# Fitting a nanobody to a DUF503 protein

A tryptophan, with its broad two-ring side chain, is the most distinctive residue of this site, which spans strands and a neighboring loop of a DUF503 domain-containing protein from Thermotogae. The binder is a nanobody. All structures and binding effects described here are inferred by computation, not observed.

Target sequence: MRFGRLTITAKLHMISSLKMKRSLLKHVLSRLRKDYNISIIESGLHDSKDWTELTVSIVALASGQIDSIFESIERDVSTINGLEVVSGEKETW

Starting nanobody: QVQLQESGGGLVQAGGSLRLSCAVSGITISRISMYWYRQAPGKQRELVAIITLHGKTFYADSAKGRFTISRDNTKNTVYLQMDNLKPEDTAVYYCNAEYSGDAYWGQGTQVTVSS

Predicted complex (target, then binder):
């Protein structure tokens, strides 16, 4: 049994307010929760309209499964218009 | 209880340098991301710099190439080195941490850059 944490740091383009950011992230997080069996939150940078930090947690039988899911999540987030992933930091244990 | 205390602000001439410190107690910073924000009078608070739990650093466009965020895990302290300061950098600077579902802020330190 393995646990995984993925922390994504991303720039936000074309966001003019914190209210607009929250609306975008509500949609993004809702979709990721639907598509993956994960727990995910905005874990930092709440007061920045230009940046976000998202943290994902998951449990799986093997670390290879966790790595595959995290890679898929990073790819999906990278395809979101106006959102540029600059870092994905992973930890398993 | 978590406390963040900024220091190192002051009055400086354009082109000068300052180093801000953020002393943290009540949490260990080596396992969390830390941030610097600033707020100028009449403006919204804006992100300046990020240091991730793994030590990667990112900067707002306005700070890139002039500011350096760092941390000393043995002192539980985060720094912001600010070089080639401009009048536009005049603001109250805040450090920020997110821990256990809560956001923690320091009281802020004033930086004033005169022309």
């Amino acid at each position: 049994m393995r646990f995984g944490r993925l922390t994504i740091t991303a720039k936000l383009h074309m966001i003019s307010s914190l209210k607009m950011k929250r609306s975008l992230l509500k949609h993004v997080l809702s979709r990721l929760r639907k598509d993956y069996n994960i727990s995910i939150i905005e874990s930092g940078l709440h007061d920045s309209k230009d940046w976000t930090e998202l943290t994902v947690s998951i449990v799986a039988l093997a670390s290879g499964q966790i790595d595959s899911i995290f890679e898929s999540i990073e790819r999906d987030v990278s395809t979101i218009n106006g959102l540029e992933v600059v870092s994905g930091e992973k930890e398993t244990w | 209880q978590v406390q963040l205390q900024e220091s190192g602000g002051g009055l400086v001439q354009a082109g000068g340098s300052l180093r801000l410190s953020c002393a943290v107690s009540g949490i260990t910073i080596s396992r969390i991301s830390m941030y610097w924000y600033r707020q100028a009078p009449g403006k919204q608070r804006e992100l300046v710099a990020i240091i991730t739990l793994h030590g990667k650093t990112f900067y707002a466009d306005s700070a890139k190439g002039r500011f350096t965020i760092s941390r000393d895990n043995t002192k539980n302290t985060v720094y912001l080195q600010m070089d080639n300061l401009k009048p536009e950098d005049t603001a109250v600077y805040y450090c920020n941490a997110e821990y256990s579902g809560d956001a923690y802020w320091g009281q802020g330190t004033q930086v004033t850059v005169s022309s």

Numbering runs sequentially along each chain, not by an antibody scheme. The tryptophan is target Trp51, and it starts out against binder Leu47, Ile50 and Phe58. Every replacement is made in the binder, and each variant is compared with the parent, the best design so far.

## 1. Arg31 to Ser and Tyr35 to Met

This pair of CDR1 replacements is predicted to be damaging. In the parent, Arg31 forms a salt bridge with target Glu91, though it lies near the like charge of target Arg5. Tyr35 rests on target Gly44 and Leu45 and hydrogen-bonds to target Glu53. Serine lacks the charge and methionine the hydroxyl, but the variant has no reliable docking, and neither replacement can be singled out.

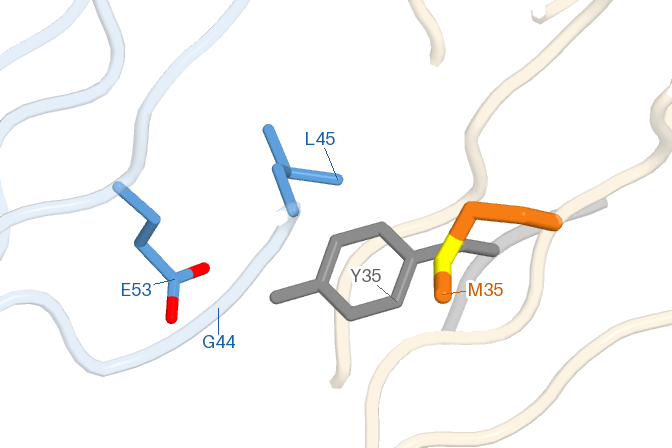
Tyr35 to Met beside target Gly44, Leu45 and Glu53, with the old side chain gray, the new one orange and target residues blue. Only one of the repeated predictions is pictured each time, with dashes for its possible hydrogen bonds; some don't hold up in repeat predictions, and the text doesn't count them.

## 2. Tyr35 to Trp

With Tyr35 changed to Trp, the nanobody is much less likely to bind, by the model. No convincing complex emerges. Tryptophan remains aromatic, but it is bulkier and lacks the hydroxyl that reaches target Glu53, so both fit and hydrogen bonding may suffer.

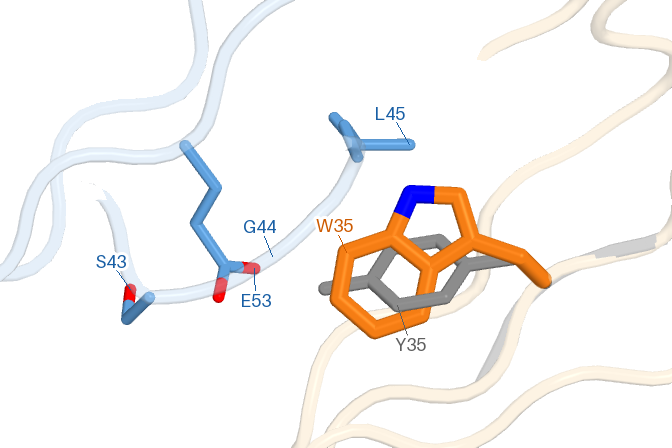
Tyr35 to Trp, overlaid on the parent's pose, with target Ser43, Gly44, Leu45 and Glu53.

## 3. Lys56 to Asn

Replacing Lys56 with Asn in CDR2 is predicted to be tolerated, with no clear gain. Lysine only grazes target Ser87 and Glu89, whereas asparagine hydrogen-bonds to that glutamate. An added bond need not help, perhaps because it replaces bonds to water. The parent stays.

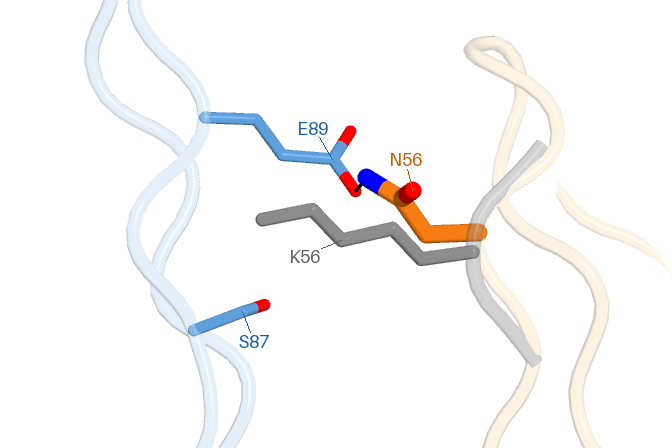
Lys56 to Asn near target Ser87 and Glu89.

## 4. Ser33 to Gly, Ile50 to Leu and Glu98 to Asp

This triple variant is expected to be a weaker binder. In the parent, Ser33 hydrogen-bonds to target Glu53, Ile50 meets target Leu45 and Trp51, and Glu98 lies against target Gly44 and His46, bonding to the histidine. The replacements remove a hydroxyl, move a branch and shorten an acid. The model cannot place the variant with confidence, and any of them could be responsible.

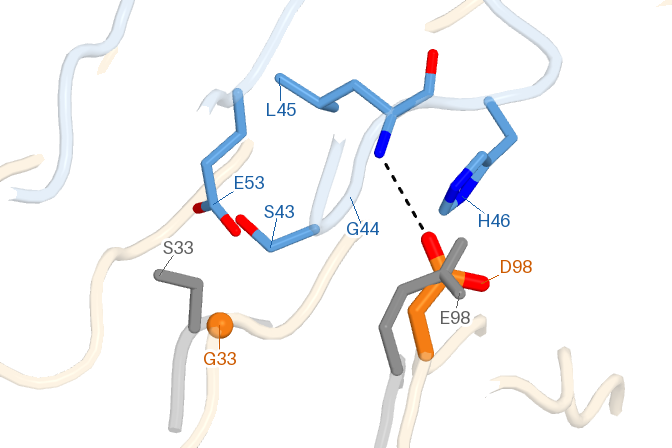
Glu98 to Asp and Ser33 to Gly, with target Ser43, Gly44, Leu45, His46 and Glu53.

## 5. His54 to Lys

Changing His54 to Lys in CDR2 is predicted to be strongly advantageous. Histidine lies against target Glu89 and hydrogen-bonds to it. Lysine keeps the packing, makes a backbone hydrogen bond to Glu89, and also bonds to the backbone of target Lys90. The flexible side chain may let the loop settle better along this strand. This variant becomes the parent.

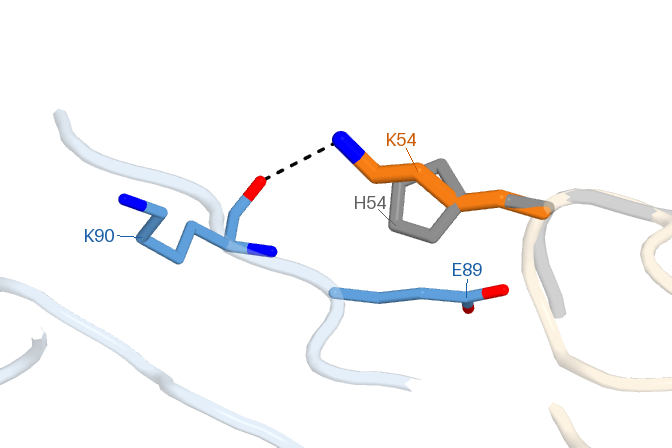
His54 to Lys beside target Glu89 and Lys90.

## 6. Glu98 to Gln

With Gln for Glu98 in CDR3, the nanobody is about as likely to bind, by the model. The amide preserves the packing on target Gly44 and His46 and the hydrogen bond to His46, while adding contact with target Ser43. The negative charge seems dispensable. The parent is unchanged.

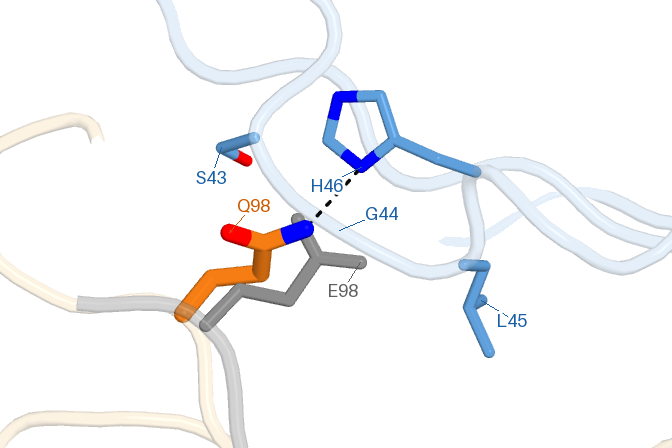
Glu98 to Gln with target Ser43, Gly44, Leu45 and His46.

## 7. Phe58 to Asp

A far weaker binder is expected when Phe58 becomes Asp, and its placement is uncertain. The parent's ring covers target Thr9, Trp51, Val86 and Ser87. A short carboxylate probably cannot fill that space and is costly to bury against a largely nonpolar surface.

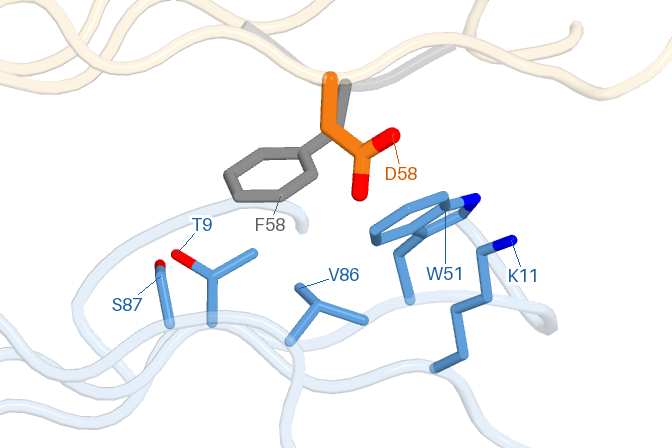
Phe58 to Asp with target Thr9, Lys11, Trp51, Val86 and Ser87.

## 8. Glu98 to Gln and Asp102 to Val

Together, these CDR3 replacements are predicted to be advantageous. Gln98 packs against target Ser43, Gly44 and His46, here without the glutamate's hydrogen bond. Position 102 makes no lasting target contact as either residue. Since Gln98 alone changed little, Val102 probably contributes, alone or with it, but the contacts do not show how. Both pass into the new parent.

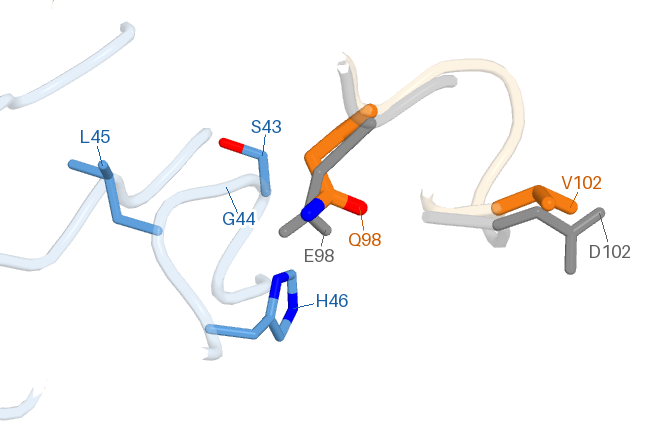
Glu98 to Gln and Asp102 to Val, with target Ser43, Gly44, Leu45 and His46.

## 9. Ile50 to Lys and Phe58 to Lys

The double lysine variant is far less likely to bind, by the model, and finds no dependable orientation. Both original side chains touch target Trp51, with Ile50 also meeting target Leu45. Putting charges into this hydrophobic cluster is a plausible cause, though their separate effects are unknown.

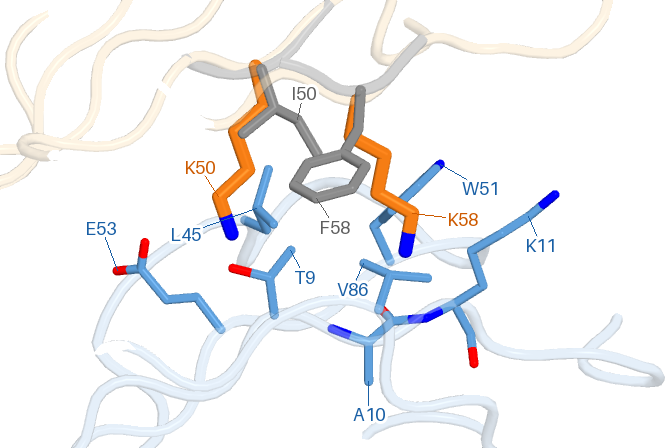
Phe58 to Lys and Ile50 to Lys, overlaid on the parent's pose, with target residues including Thr9, Leu45, Trp51 and Val86.

## 10. Lys54 to Leu and Lys56 to Arg

These replacements are predicted to be severely damaging. Leu54 keeps the packing and backbone bond with target Glu89 but loses the bond to the backbone of target Lys90. Arg56, like lysine, only brushes the target. Nearby, binder Leu53 gains contact with target Arg5, while binder Phe58 loses target Thr9. CDR2 may sit less well as a whole, and neither replacement can take the blame alone.

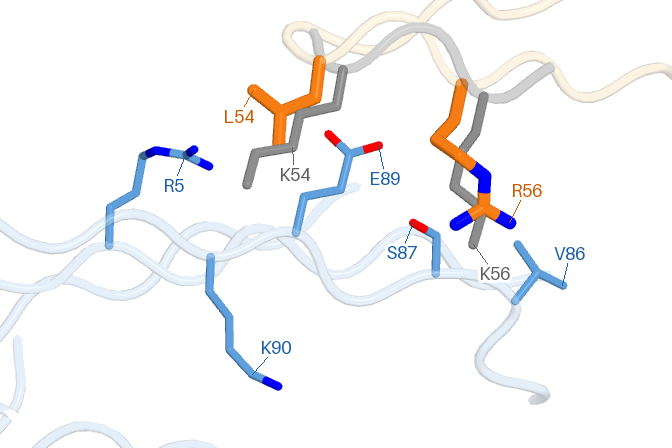
Lys54 to Leu and Lys56 to Arg, with target Arg5, Val86, Ser87, Glu89 and Lys90.

## 11. Phe58 to Tyr

Replacing Phe58 with Tyr is expected to give a much weaker binder. The ring still meets target Trp51, Val86 and Ser87, but no longer target Thr9. The added hydroxyl may displace the ring from a snug position, a reminder that conservative replacements can be costly.

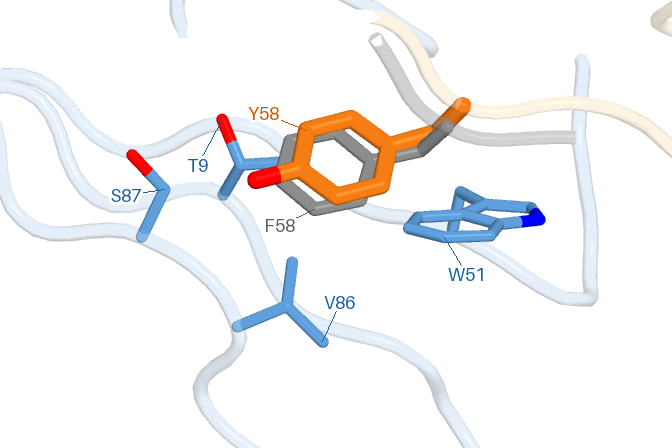
Phe58 to Tyr with target Thr9, Trp51, Val86 and Ser87.

## 12. Ser33 to Leu

The model makes binding much less likely when Ser33 becomes Leu, and offers no trustworthy pose. Serine hydrogen-bonds to target Glu53. Leucine cannot, and its nonpolar bulk probably crowds the carboxylate.

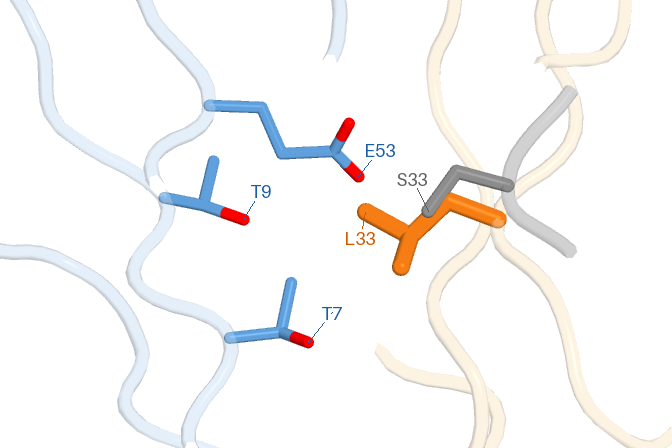
Ser33 to Leu near target Thr7, Thr9 and Glu53.

## 13. Lys54 to Gly, Phe58 to His and Ala103 to Thr

This combination is expected to be a stronger binder. Gly54 retains the backbone bond to target Glu89, giving up lysine's other contacts. His58 packs on target Thr9, Trp51 and Val86, as phenylalanine did, and hydrogen-bonds to target Ser87. Thr103 lightly touches target His46 and Asp47, where alanine had no stable contact.

Elsewhere, binder Lys56 now packs on target Glu89 and bonds to the backbone of target Gly88. Binder Tyr37 gains target Ser48, while binder Gln98 loses target Ser43. The gain belongs to the set, and all three replacements enter the new parent. It also suggests that lysine at 54 is not essential.

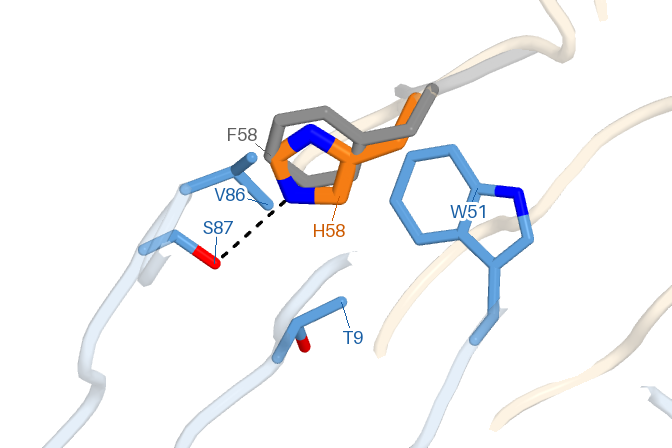
Phe58 to His with target Thr9, Trp51, Val86 and Ser87.

## 14. Thr28 to Ile

Ile in place of Thr28 is predicted to be tolerated, without benefit. Neither residue makes a persistent target contact from this part of CDR1, which fits the lack of effect. The parent is kept.

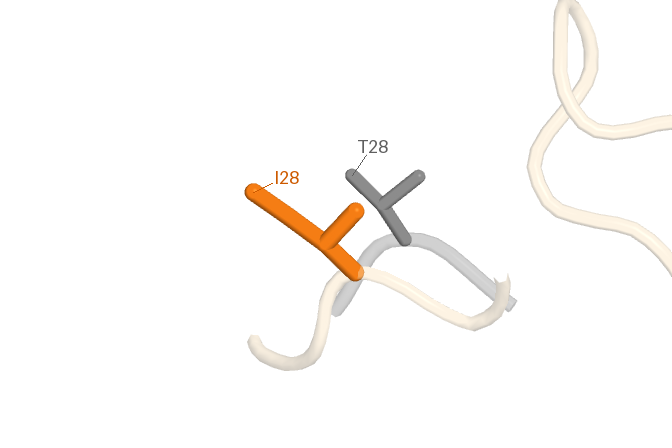
Thr28 to Ile, with no target residue near enough to draw.

## 15. Gly55 to Pro

With Pro for Gly55, the nanobody is less likely to bind, by the model. Both residues merely skim target Glu89, so contacts do not explain the loss. Proline may restrict the backbone shape that CDR2 needs.

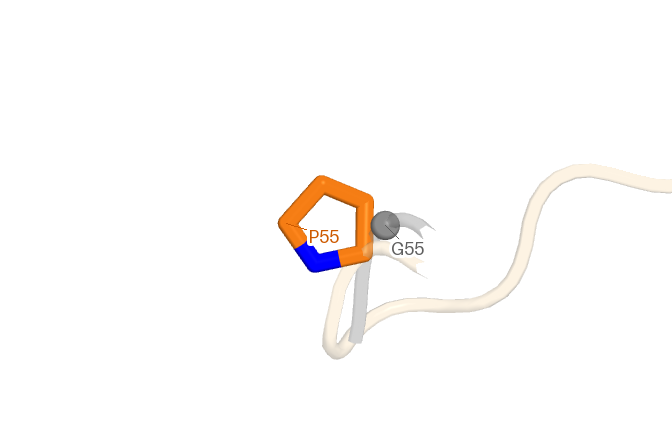
Gly55 to Pro, shown without target residues because none is close enough.

## 16. Ile50 to Val

Shortening Ile50 to Val is predicted to be highly damaging. Valine still touches target Leu45 but no longer reaches target Trp51. Removing a single carbon probably leaves a gap in the hydrophobic cluster.

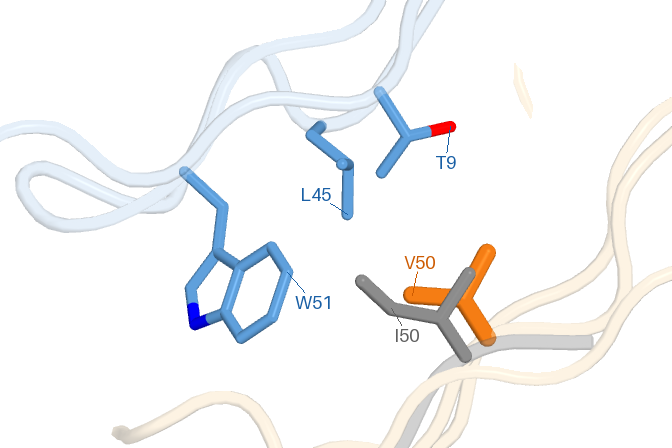
Ile50 to Val with target Thr9, Leu45 and Trp51.

## 17. Gln98 to Ile

Changing Gln98 to Ile should, by prediction, make a far weaker binder. In this parent, glutamine lies against target Gly44 and His46 and hydrogen-bonds to the backbone of target Leu45. Isoleucine keeps only Gly44. Binder Tyr35 also loses target Gly44, and binder Tyr37 loses target Ser48. A branched, nonpolar residue seems to unsettle the fit along this loop.

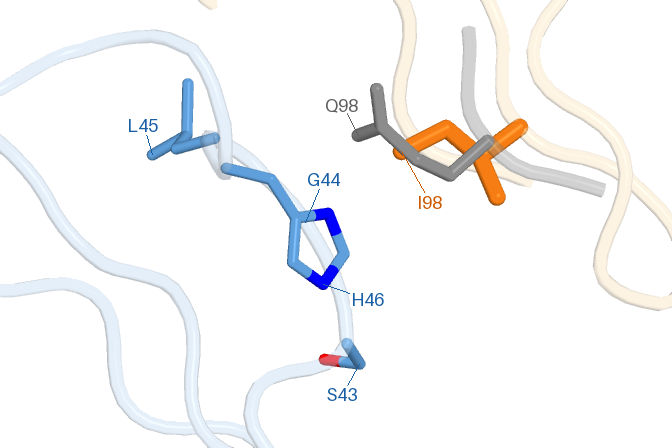
Gln98 to Ile with target Ser43, Gly44, Leu45 and His46.

## 18. Ile50 to Leu

On its own, Ile50 to Leu is predicted to be damaging. Leucine touches target Leu45 and Trp51 just as isoleucine does, so the contacts give no explanation. The position of the branch may determine how closely it fits.

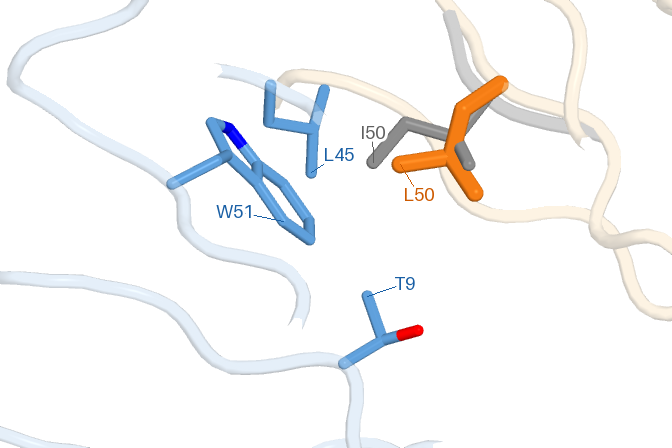
Ile50 to Leu with target Thr9, Leu45 and Trp51.

## 19. Ile50 to Tyr, Thr52 to Tyr and Gly55 to His

This variant is much less likely to bind, by the model, and its docking is unresolved. Rings replace Ile50 against target Leu45 and Trp51, Thr52, which packs on and hydrogen-bonds to target Glu89, and Gly55 at the fringe. Crowding is plausible, but cannot be assigned to one replacement.

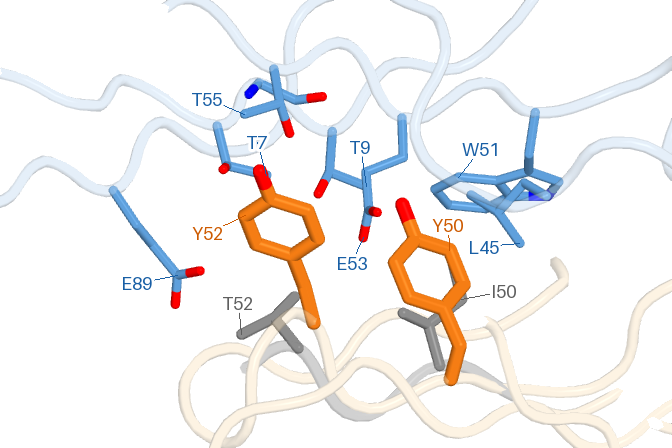
Thr52 to Tyr and Ile50 to Tyr, overlaid on the parent's pose, with target residues including Thr9, Leu45, Trp51, Glu53 and Glu89.

## The resulting design

The best design is variant 13, which differs from the start by His54 to Gly, Phe58 to His, Glu98 to Gln, Asp102 to Val and Ala103 to Thr. It is expected to be a much stronger binder than the starting nanobody, and its interface is modelled with confidence.

Final nanobody: QVQLQESGGGLVQAGGSLRLSCAVSGITISRISMYWYRQAPGKQRELVAIITLGGKTHYADSAKGRFTISRDNTKNTVYLQMDNLKPEDTAVYYCNAQYSGVTYWGQGTQVTVSS

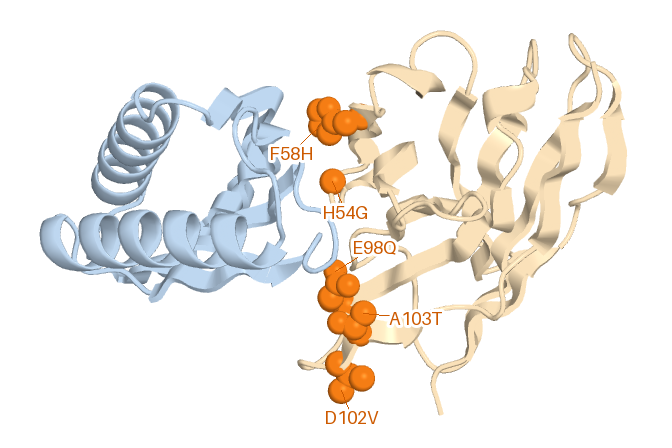
The whole final complex, with the target pale blue, the binder pale orange and side chains that differ from the start as orange spheres.

## What this target wants

The predictions favor close-fitting cover for target Leu45 and Trp51. Binder Leu47 and Ile50 supply it, and isoleucine fares better than valine or leucine at 50. Binder position 58 suits a compact ring that also reaches target Thr9: phenylalanine, or histidine in the combination tested.

Around this cluster, the predictions favor polar partners. Binder Ser33 and Tyr35 offer hydroxyls to target Glu53, and glutamine or glutamate at 98 lies against target Gly44 and His46. Binder Thr52, the backbone at 54 and Lys56 engage the strand around target Glu89, with glycine preferred to proline at 55. Framework Tyr37 and Trp105 meet target Asp47, and framework Asp61 pairs with target Lys11, though these were never varied.

The predictions argue against charges in the hydrophobic cluster, extra bulk at binder positions 33, 35 and 58, and a branched nonpolar side chain at 98.